# Nanobody mutations at the interface with a Pontibacillus globin-sensor domain

The target is a globin-sensor domain-containing protein from Pontibacillus.

Target sequence: MFTTMMKDETIQHVYSSFLEKYPKLLSIYDQEKLEHIRQDTLYHIEHLEAASEFRMDSIFFDYVKWTDSVLSSRGIKTELLIDCFTWIKEIMHIYKQHNKDQGYYTYLLDEGITILNSKVISEKSQ

Starting nanobody, numbered sequentially rather than by an antibody scheme: QVQLVESGGGLVQPGRSLRLSCAASGYEYPVVRWAWYRQAPGKQRELVASINLFRGPKYADSVKGRFTISRDNGKNTVYLQMNSLKPEDTAVYYCNVFFGKYWGQGTQVTVSS

Predicted starting complex, target first:
């Protein structure tokens, strides 16, 4: 399970990584829309935790498909969600000795990225 | 609780160097992002340099080429090597972690003839 400090640090890491990679969004998005980045990251974490707690991979994989569908309907590219999962996965490395579930979260994120990449590849071949 | 302790400030002549340190305690894993800010009297606190575990260092334009931020993860410590100091570098320097959540007490740097 993530501690409160791990959640906060993960959310801030994703947020800052997003703004560094996509600096144009600072000039386009208002503060409320930027705050949704933080809230969405929290939802990703909560679904990782639920999948671990109930030992059900499908909790996360079904969530991934659903959240990508919602974000895509709002004009948010699947590649942005892949980036978010990549940044969550990268910070999991520093929790390796401090969170017994770190390996399982990394597995779920890898498979979630695979699901999302399959969609991106399919869309480009059309 | 997380505590940050800065050290290494002082009074120096222009052109000289100082090395600031900041150690974190109460932090059970490596700090993801360290930042140094500075605040001169009557001015807003400004970012000087930051270092992210995954992205490396970034610098304010006013200090690029003169200042170097580095980190020691084993000691949970960040450093700011300040070379070629100028009077306009005079400020209280603060270290910061957790993207603005935890701050040190500050260390005074004074560059004066």
């Amino acid at each position: 399970m993530f501690t409160t400090m791990m959640k906060d640090e993960t959310i801030q890491h994703v947020y800052s990584s997003f703004l560094e990679k996509y600096p144009k969004l600072l000039s386009i998005y208002d503060q409320e829309k930027l705050e949704h980045i933080r809230q969405d990251t929290l939802y990703h974490i909560e679904h990782l935790e639920a999948a671990s707690e109930f030992r059900m991979d499908s909790i996360f994989f079904d969530y991934v498909k659903w959240t990508d569908s919602v974000l895509s309907s709002r004009g948010i590219k699947t590649e942005l969600l892949i980036d978010c999962f990549t940044w969550i996965k990268e910070i999991m490395h520093i929790y390796k000795q401090h969170n017994k579930d770190q390996g399982y979260y990394t597995y779920l994120l890898d498979e979630g990225i695979t699901i999302l990449n399959s969609k991106v590849i399919s869309e480009k071949s059309q | 609780q997380v505590q940050l302790v800065e050290s290494g400030g002082g009074l120096v002549q222009p052109g000289r160097s100082l090395r600031l340190s900041c150690a974190a305690s109460g932090y059970e894993y490596p700090v993801v992002r360290w930042a140094w800010y500075r605040q001169a009297p009557g001015k807003q606190r400004e970012l000087v340099a930051s270092i992210n575990l995954f992205r490396g260092p970034k610098y304010a334009d006013s200090v690029k080429g003169r200042f170097t931020i580095s980190r020691d993860n084993g000691k949970n410590t960040v450093y700011l090597q300040m070379n070629s100091l100028k009077p306009e570098d005079t400020a209280v320097y603060y270290c910061n972690v957790f993207f603005g959540k935890y701050w040190g007490q500050g260390t005074q740097v004074t560059v004066s003839s």

Nothing here is tested in the laboratory: all structures and effects on binding are computed predictions.

## CDR1 and CDR2

The first mutant, Y29F in CDR1, scores below the starting design. Binder Y29 lies against target M5, M6, I94, Y95 and H98, a largely hydrophobic patch. Phenylalanine keeps the ring and drops only the hydroxyl, yet the mutant cannot be placed reliably on the target, and the original contacts do not explain why.

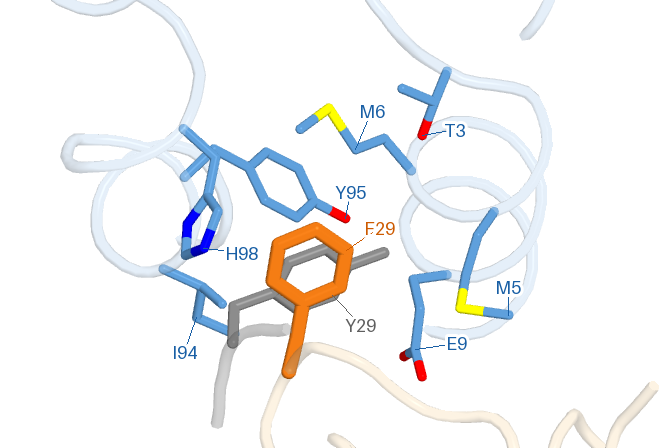
Y29F near target M5, M6, I94, Y95 and H98, with the old side chain gray, the new one orange and target residues blue. Only one of the repeated predictions is pictured each time, with dashes for its possible hydrogen bonds; only those that persist from model to model count as bonds in the text.

R55K in CDR2 also scores below the starting design, which remains the running best. Binder R55 hydrogen-bonds to target S17 and forms salt bridges with E20 and E90. The mutant's binding mode is uncertain, but lysine's single amino group may span these partners less well than arginine's broad guanidinium.

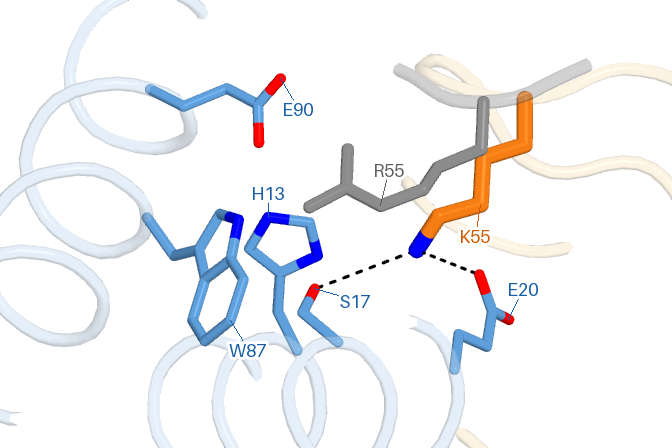
R55K near target S17, E20 and E90.

Combining Y29N and R33K in CDR1 with R55K gives a score far below the running best. No dependable pose emerges. Asparagine puts a small polar group in place of the ring against the target's hydrophobic patch, while binder R33 has no consistent contact to lose. R55K is already unfavorable alone, and the contributions of the other two cannot be separated.

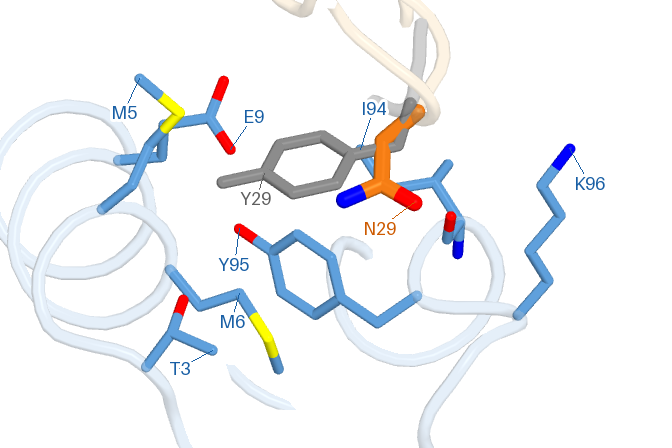
Y29N near target M5, M6, I94 and Y95.

The CDR2 mutant F54L scores far below the running best. Binder F54 rests against target H13, E90, I91 and I94, and with leucine the complex is no longer modelled with confidence. Since leucine is also hydrophobic, the ring's size and flat shape probably matter here.

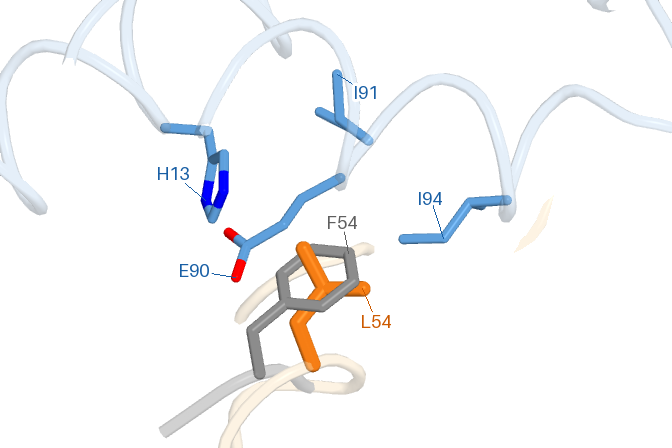
F54L near target H13, E90, I91 and I94.

With R55Q, the score falls far below the running best. Glutamine can hydrogen-bond but has no charge to pair with target E20 and E90. The pose is unresolved, though the larger drop than with lysine suggests that positive charge supplies part of arginine's value.

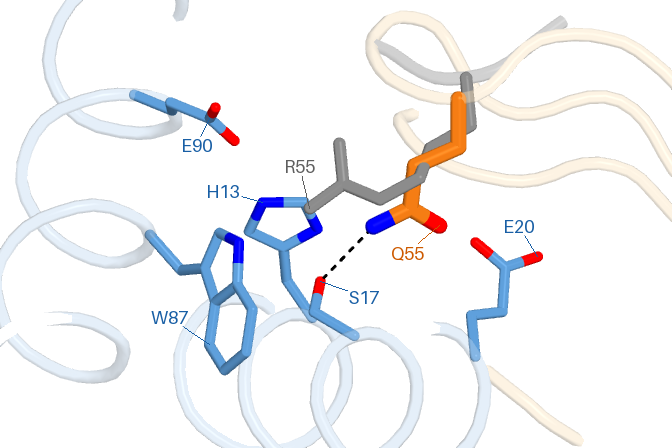
R55Q near target S17, E20 and E90.

## The loops around target E9 and H13

V31P in CDR1 scores about level with the running best and is not retained. Valine and proline both only graze target E9, so little changes at the interface, and the loop appears to tolerate proline's constrained backbone.

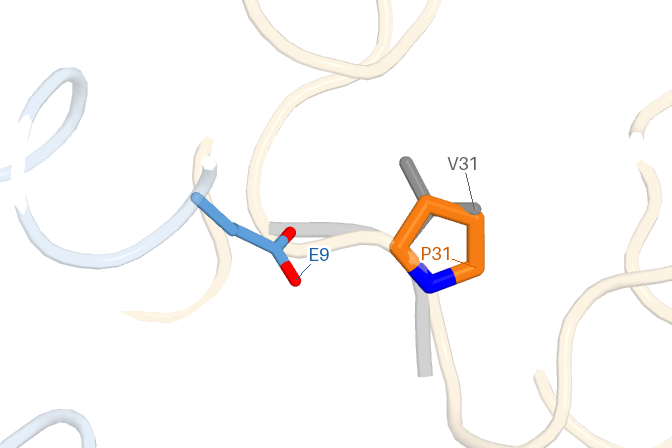
V31P near target E9.

A mutant carrying Y27H in CDR1 with F98K and F99S in CDR3 scores below the running best. Before mutation, binder Y27 contacts target M5 and hydrogen-bonds to E9, binder F98 meets M5 and E9, and binder F99 covers Q12, H13 and S16. The new pose is uncertain. Replacing three large rings with more polar side chains may cost packing, but this mutant cannot show which matters.

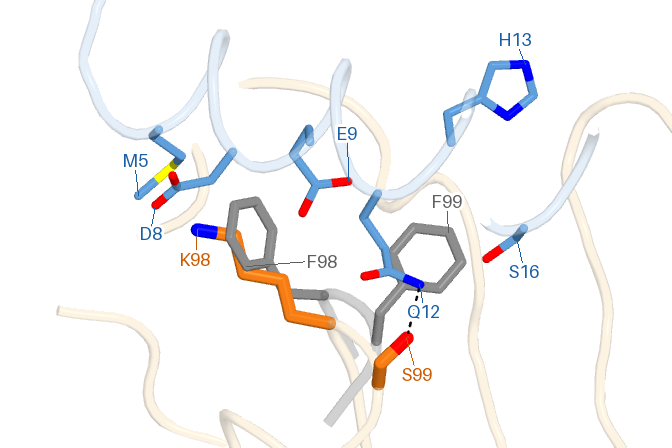
F98K and F99S near target M5, E9, Q12, H13 and S16.

Alone, Y27H scores on a par with the running best, so tyrosine stays. Histidine loses the hydrogen bond to target E9 and only brushes M5, apparently at little cost. The preceding drop therefore probably involves the CDR3 mutations, or their combination with Y27H.

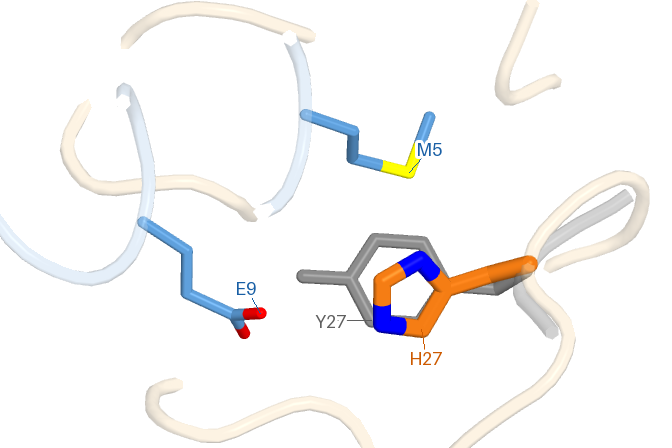
Y27H near target M5 and E9.

N52D in CDR2 scores below the running best. Binder N52 makes only marginal contact with target H13, and the mutant has no reliable placement. That contact explains little, although a new negative charge may be unwelcome near the target's acidic surface.

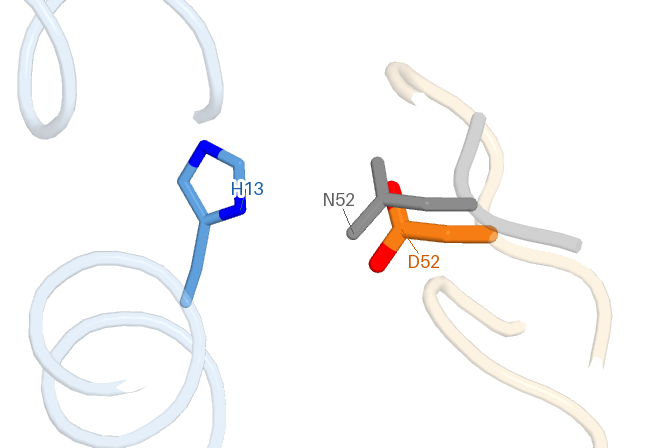
N52D near target H13.

## CDR3

F99Y scores above the running best and replaces it. Tyrosine preserves the ring's contacts with target Q12, H13 and S16 and adds a hydrogen bond to H13. This bond may account for the gain on such a polar stretch of helix, even though binder V32 loses its backbone hydrogen bond to target E9.

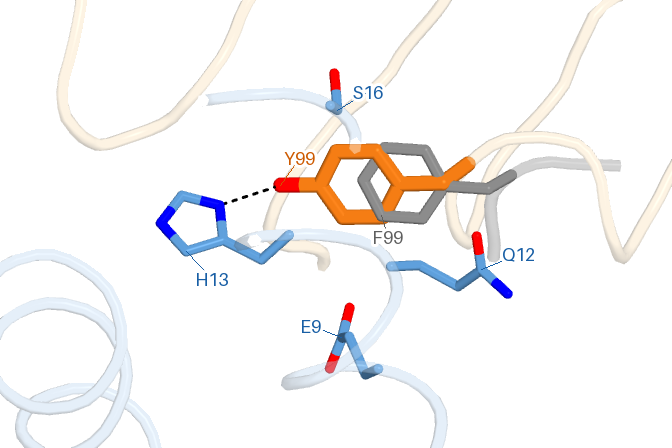
F99Y near target Q12, H13 and S16.

Built on that design, Y102K scores below the running best. Binder Y102 sits at the fringe of target M5, whereas lysine makes no lasting contact. Elsewhere, binder K58 gains a salt bridge with target E20 and binder F98 loses contact with target D8. These mixed changes give no clear cause, though the tyrosine may help support CDR3.

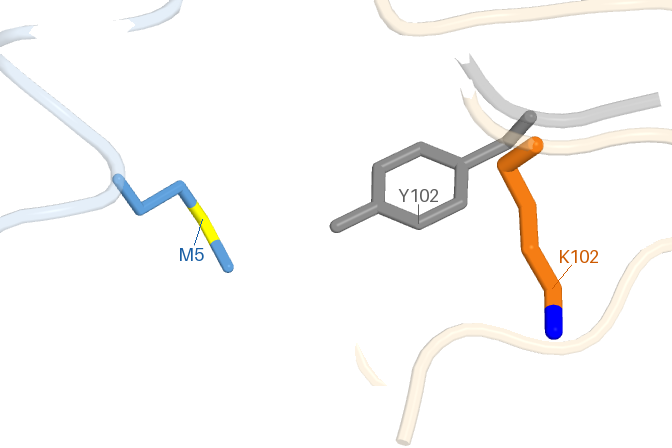
Y102K near target M5.

## Around target I94 and E90

The CDR1 mutation V32I leaves the score essentially unchanged and is not adopted. Both side chains contact target E9, I91 and I94. The site seems to accommodate the extra methyl group without benefiting from it.

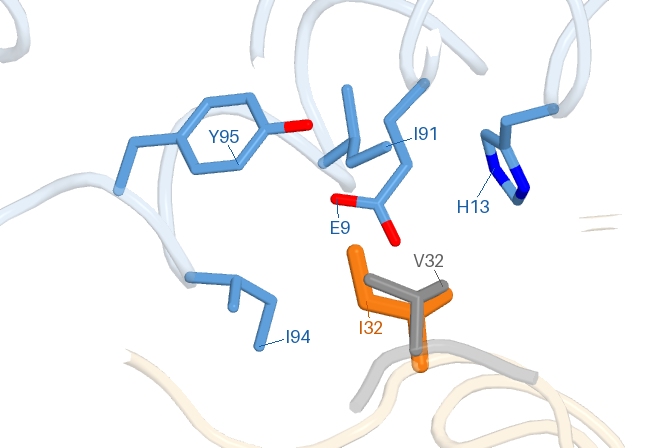
V32I near target E9, I91 and I94.

L53I in CDR2 scores above the running best and is kept alongside F99Y. Leucine and isoleucine both lie against target I94, so no new partner explains the improvement. Branching closer to the backbone may give a snugger hydrophobic fit or a steadier loop.

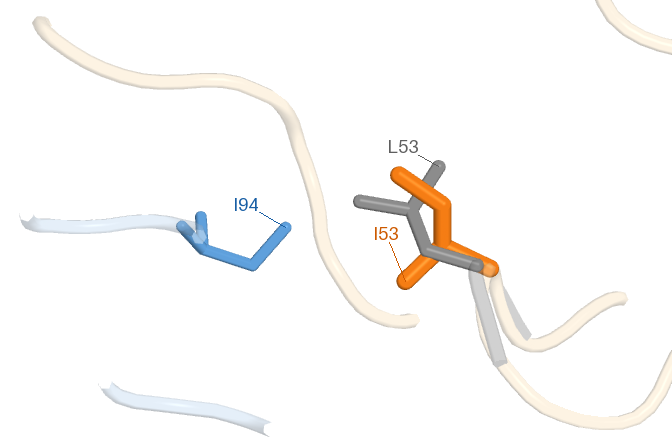
L53I near target I94.

In this background, R55K scores far below the running best. Lysine keeps the hydrogen bond to target S17 and the salt bridge with E20, but loses the one with E90. This supports the inference that arginine's value lies in engaging both glutamates at once.

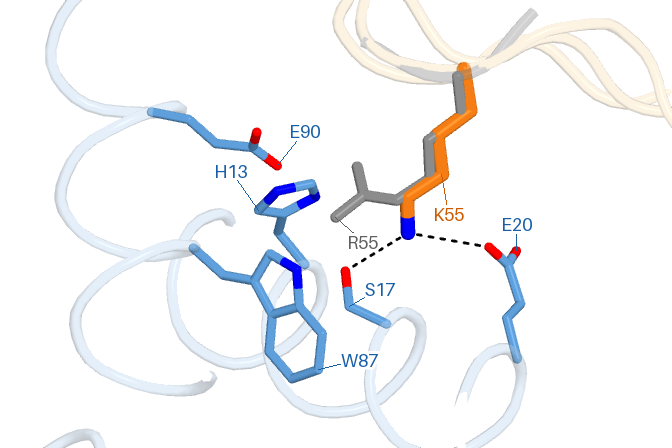
R55K near target S17, E20 and E90.

## The aromatic contacts and the acidic pair

Together, Y29F, V31P and the reversion Y99F score above the running best, and all three are retained. In the preceding best design, binder Y29 contacts target M6, I94 and Y95 and hydrogen-bonds to E9. F29 gives up that bond but still touches E9 and also reaches M5 and H98. Binder P31 lightly meets target E9, where valine now has no stable contact. Binder F99 keeps only target Q12, shedding the tyrosine's contacts with E9, H13 and S16, including the H13 hydrogen bond.

Nearby, binder Y27 gains packing against target E9, and binder E28 gains packing and a hydrogen bond with target T3. Binder V32 loses target I94, and binder F98 loses target M5. CDR1 may be seating differently, but no single mutation can be credited. In earlier backgrounds Y29F is unfavorable, V31P is neutral and tyrosine is preferred at 99, so context evidently matters.

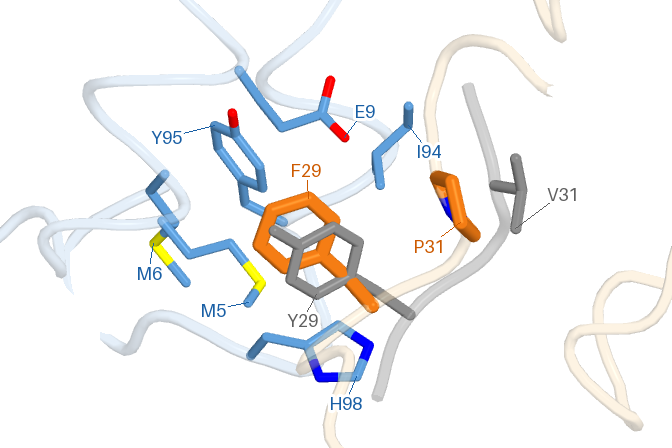
Y29F and V31P near target M5, M6, E9, I94, Y95 and H98.

Introduced into this new design, R55K scores below the running best. Lysine lies against target E20 and keeps that salt bridge, but the bonds to S17 and E90 disappear. Again, charge alone does not appear to reproduce arginine's network.

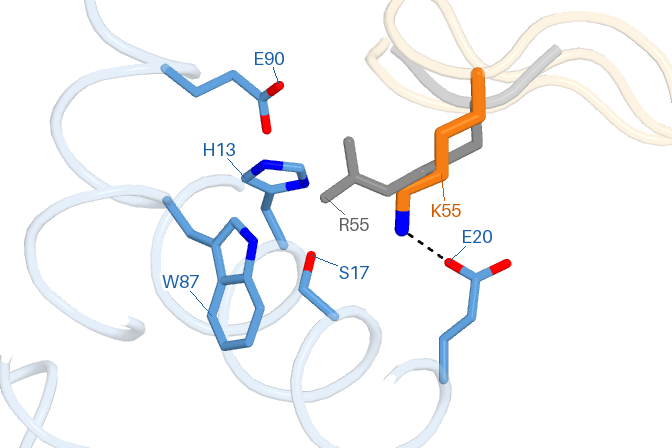
R55K near target S17, E20 and E90.

F98G in CDR3 scores above the running best and takes its place. The phenylalanine contacts target D8, E9 and Q12, whereas glycine only skims E9. Meanwhile, binder V32 and F99 both gain contact with target H13. Removing a bulky ring from this polar, acidic surface may let its neighbors settle closer, and glycine's flexibility may help.

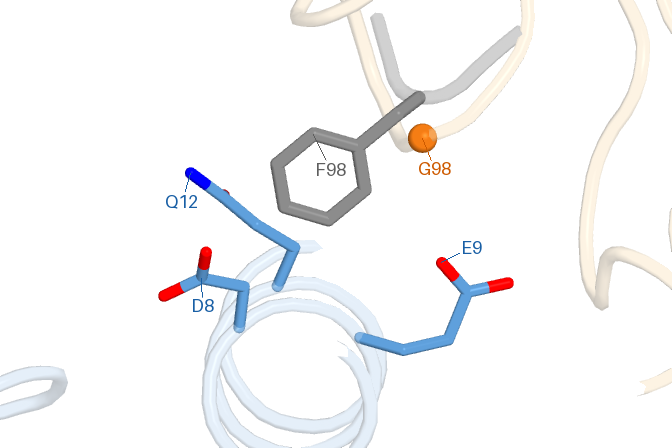
F98G near target D8, E9 and Q12.

## The interface as a whole

The best design overall carries Y29F, V31P, L53I and F98G, with position 99 back to phenylalanine. It scores far above the starting design, and its interface is predicted with confidence.

Final sequence: QVQLVESGGGLVQPGRSLRLSCAASGYEFPPVRWAWYRQAPGKQRELVASINIFRGPKYADSVKGRFTISRDNGKNTVYLQMNSLKPEDTAVYYCNVGFGKYWGQGTQVTVSS

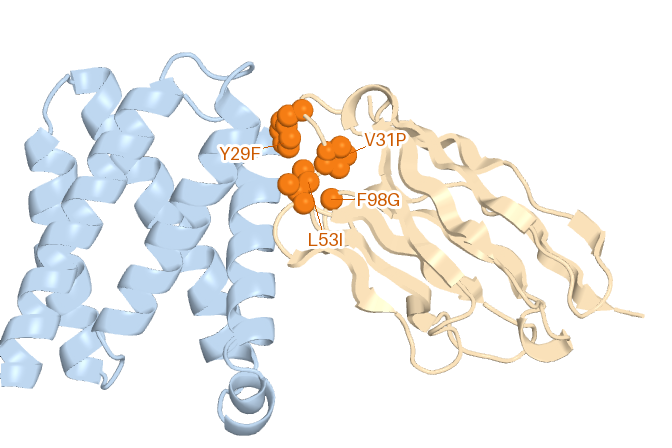
The final complex, with the target pale blue, the binder pale orange and side chains that differ from the start as orange spheres.

The predictions favor a binder that covers the target's hydrophobic patch and pairs with the acidic residues beside it. An aromatic ring at binder position 29 covers target M5, M6, I94, Y95 and H98, with the choice of phenylalanine or tyrosine depending on context. Binder F54 sits against target H13, E90, I91 and I94, flanked by branched hydrophobic residues: isoleucine at 53 and valine or isoleucine at 32. Arginine at 55 is preferred in every background tried, linking target S17, E20 and E90.

In CDR3, the predictions favor glycine over phenylalanine at 98, next to an aromatic ring at 99 facing target Q12, H13 and S16. The final model also has polar contacts from binder Y27 to target E9, E28 to T3 and H98, K58 to E20, and K101 to D8. Of these, only Y27 is mutated, and it tolerates histidine.

The substitutions to avoid, by these predictions, are lysine or glutamine at 55, leucine at 54, aspartate at 52 and lysine at 102. The combinations containing asparagine at 29, or lysine at 98 with serine at 99, are also disfavored, although those mutations are never tested alone.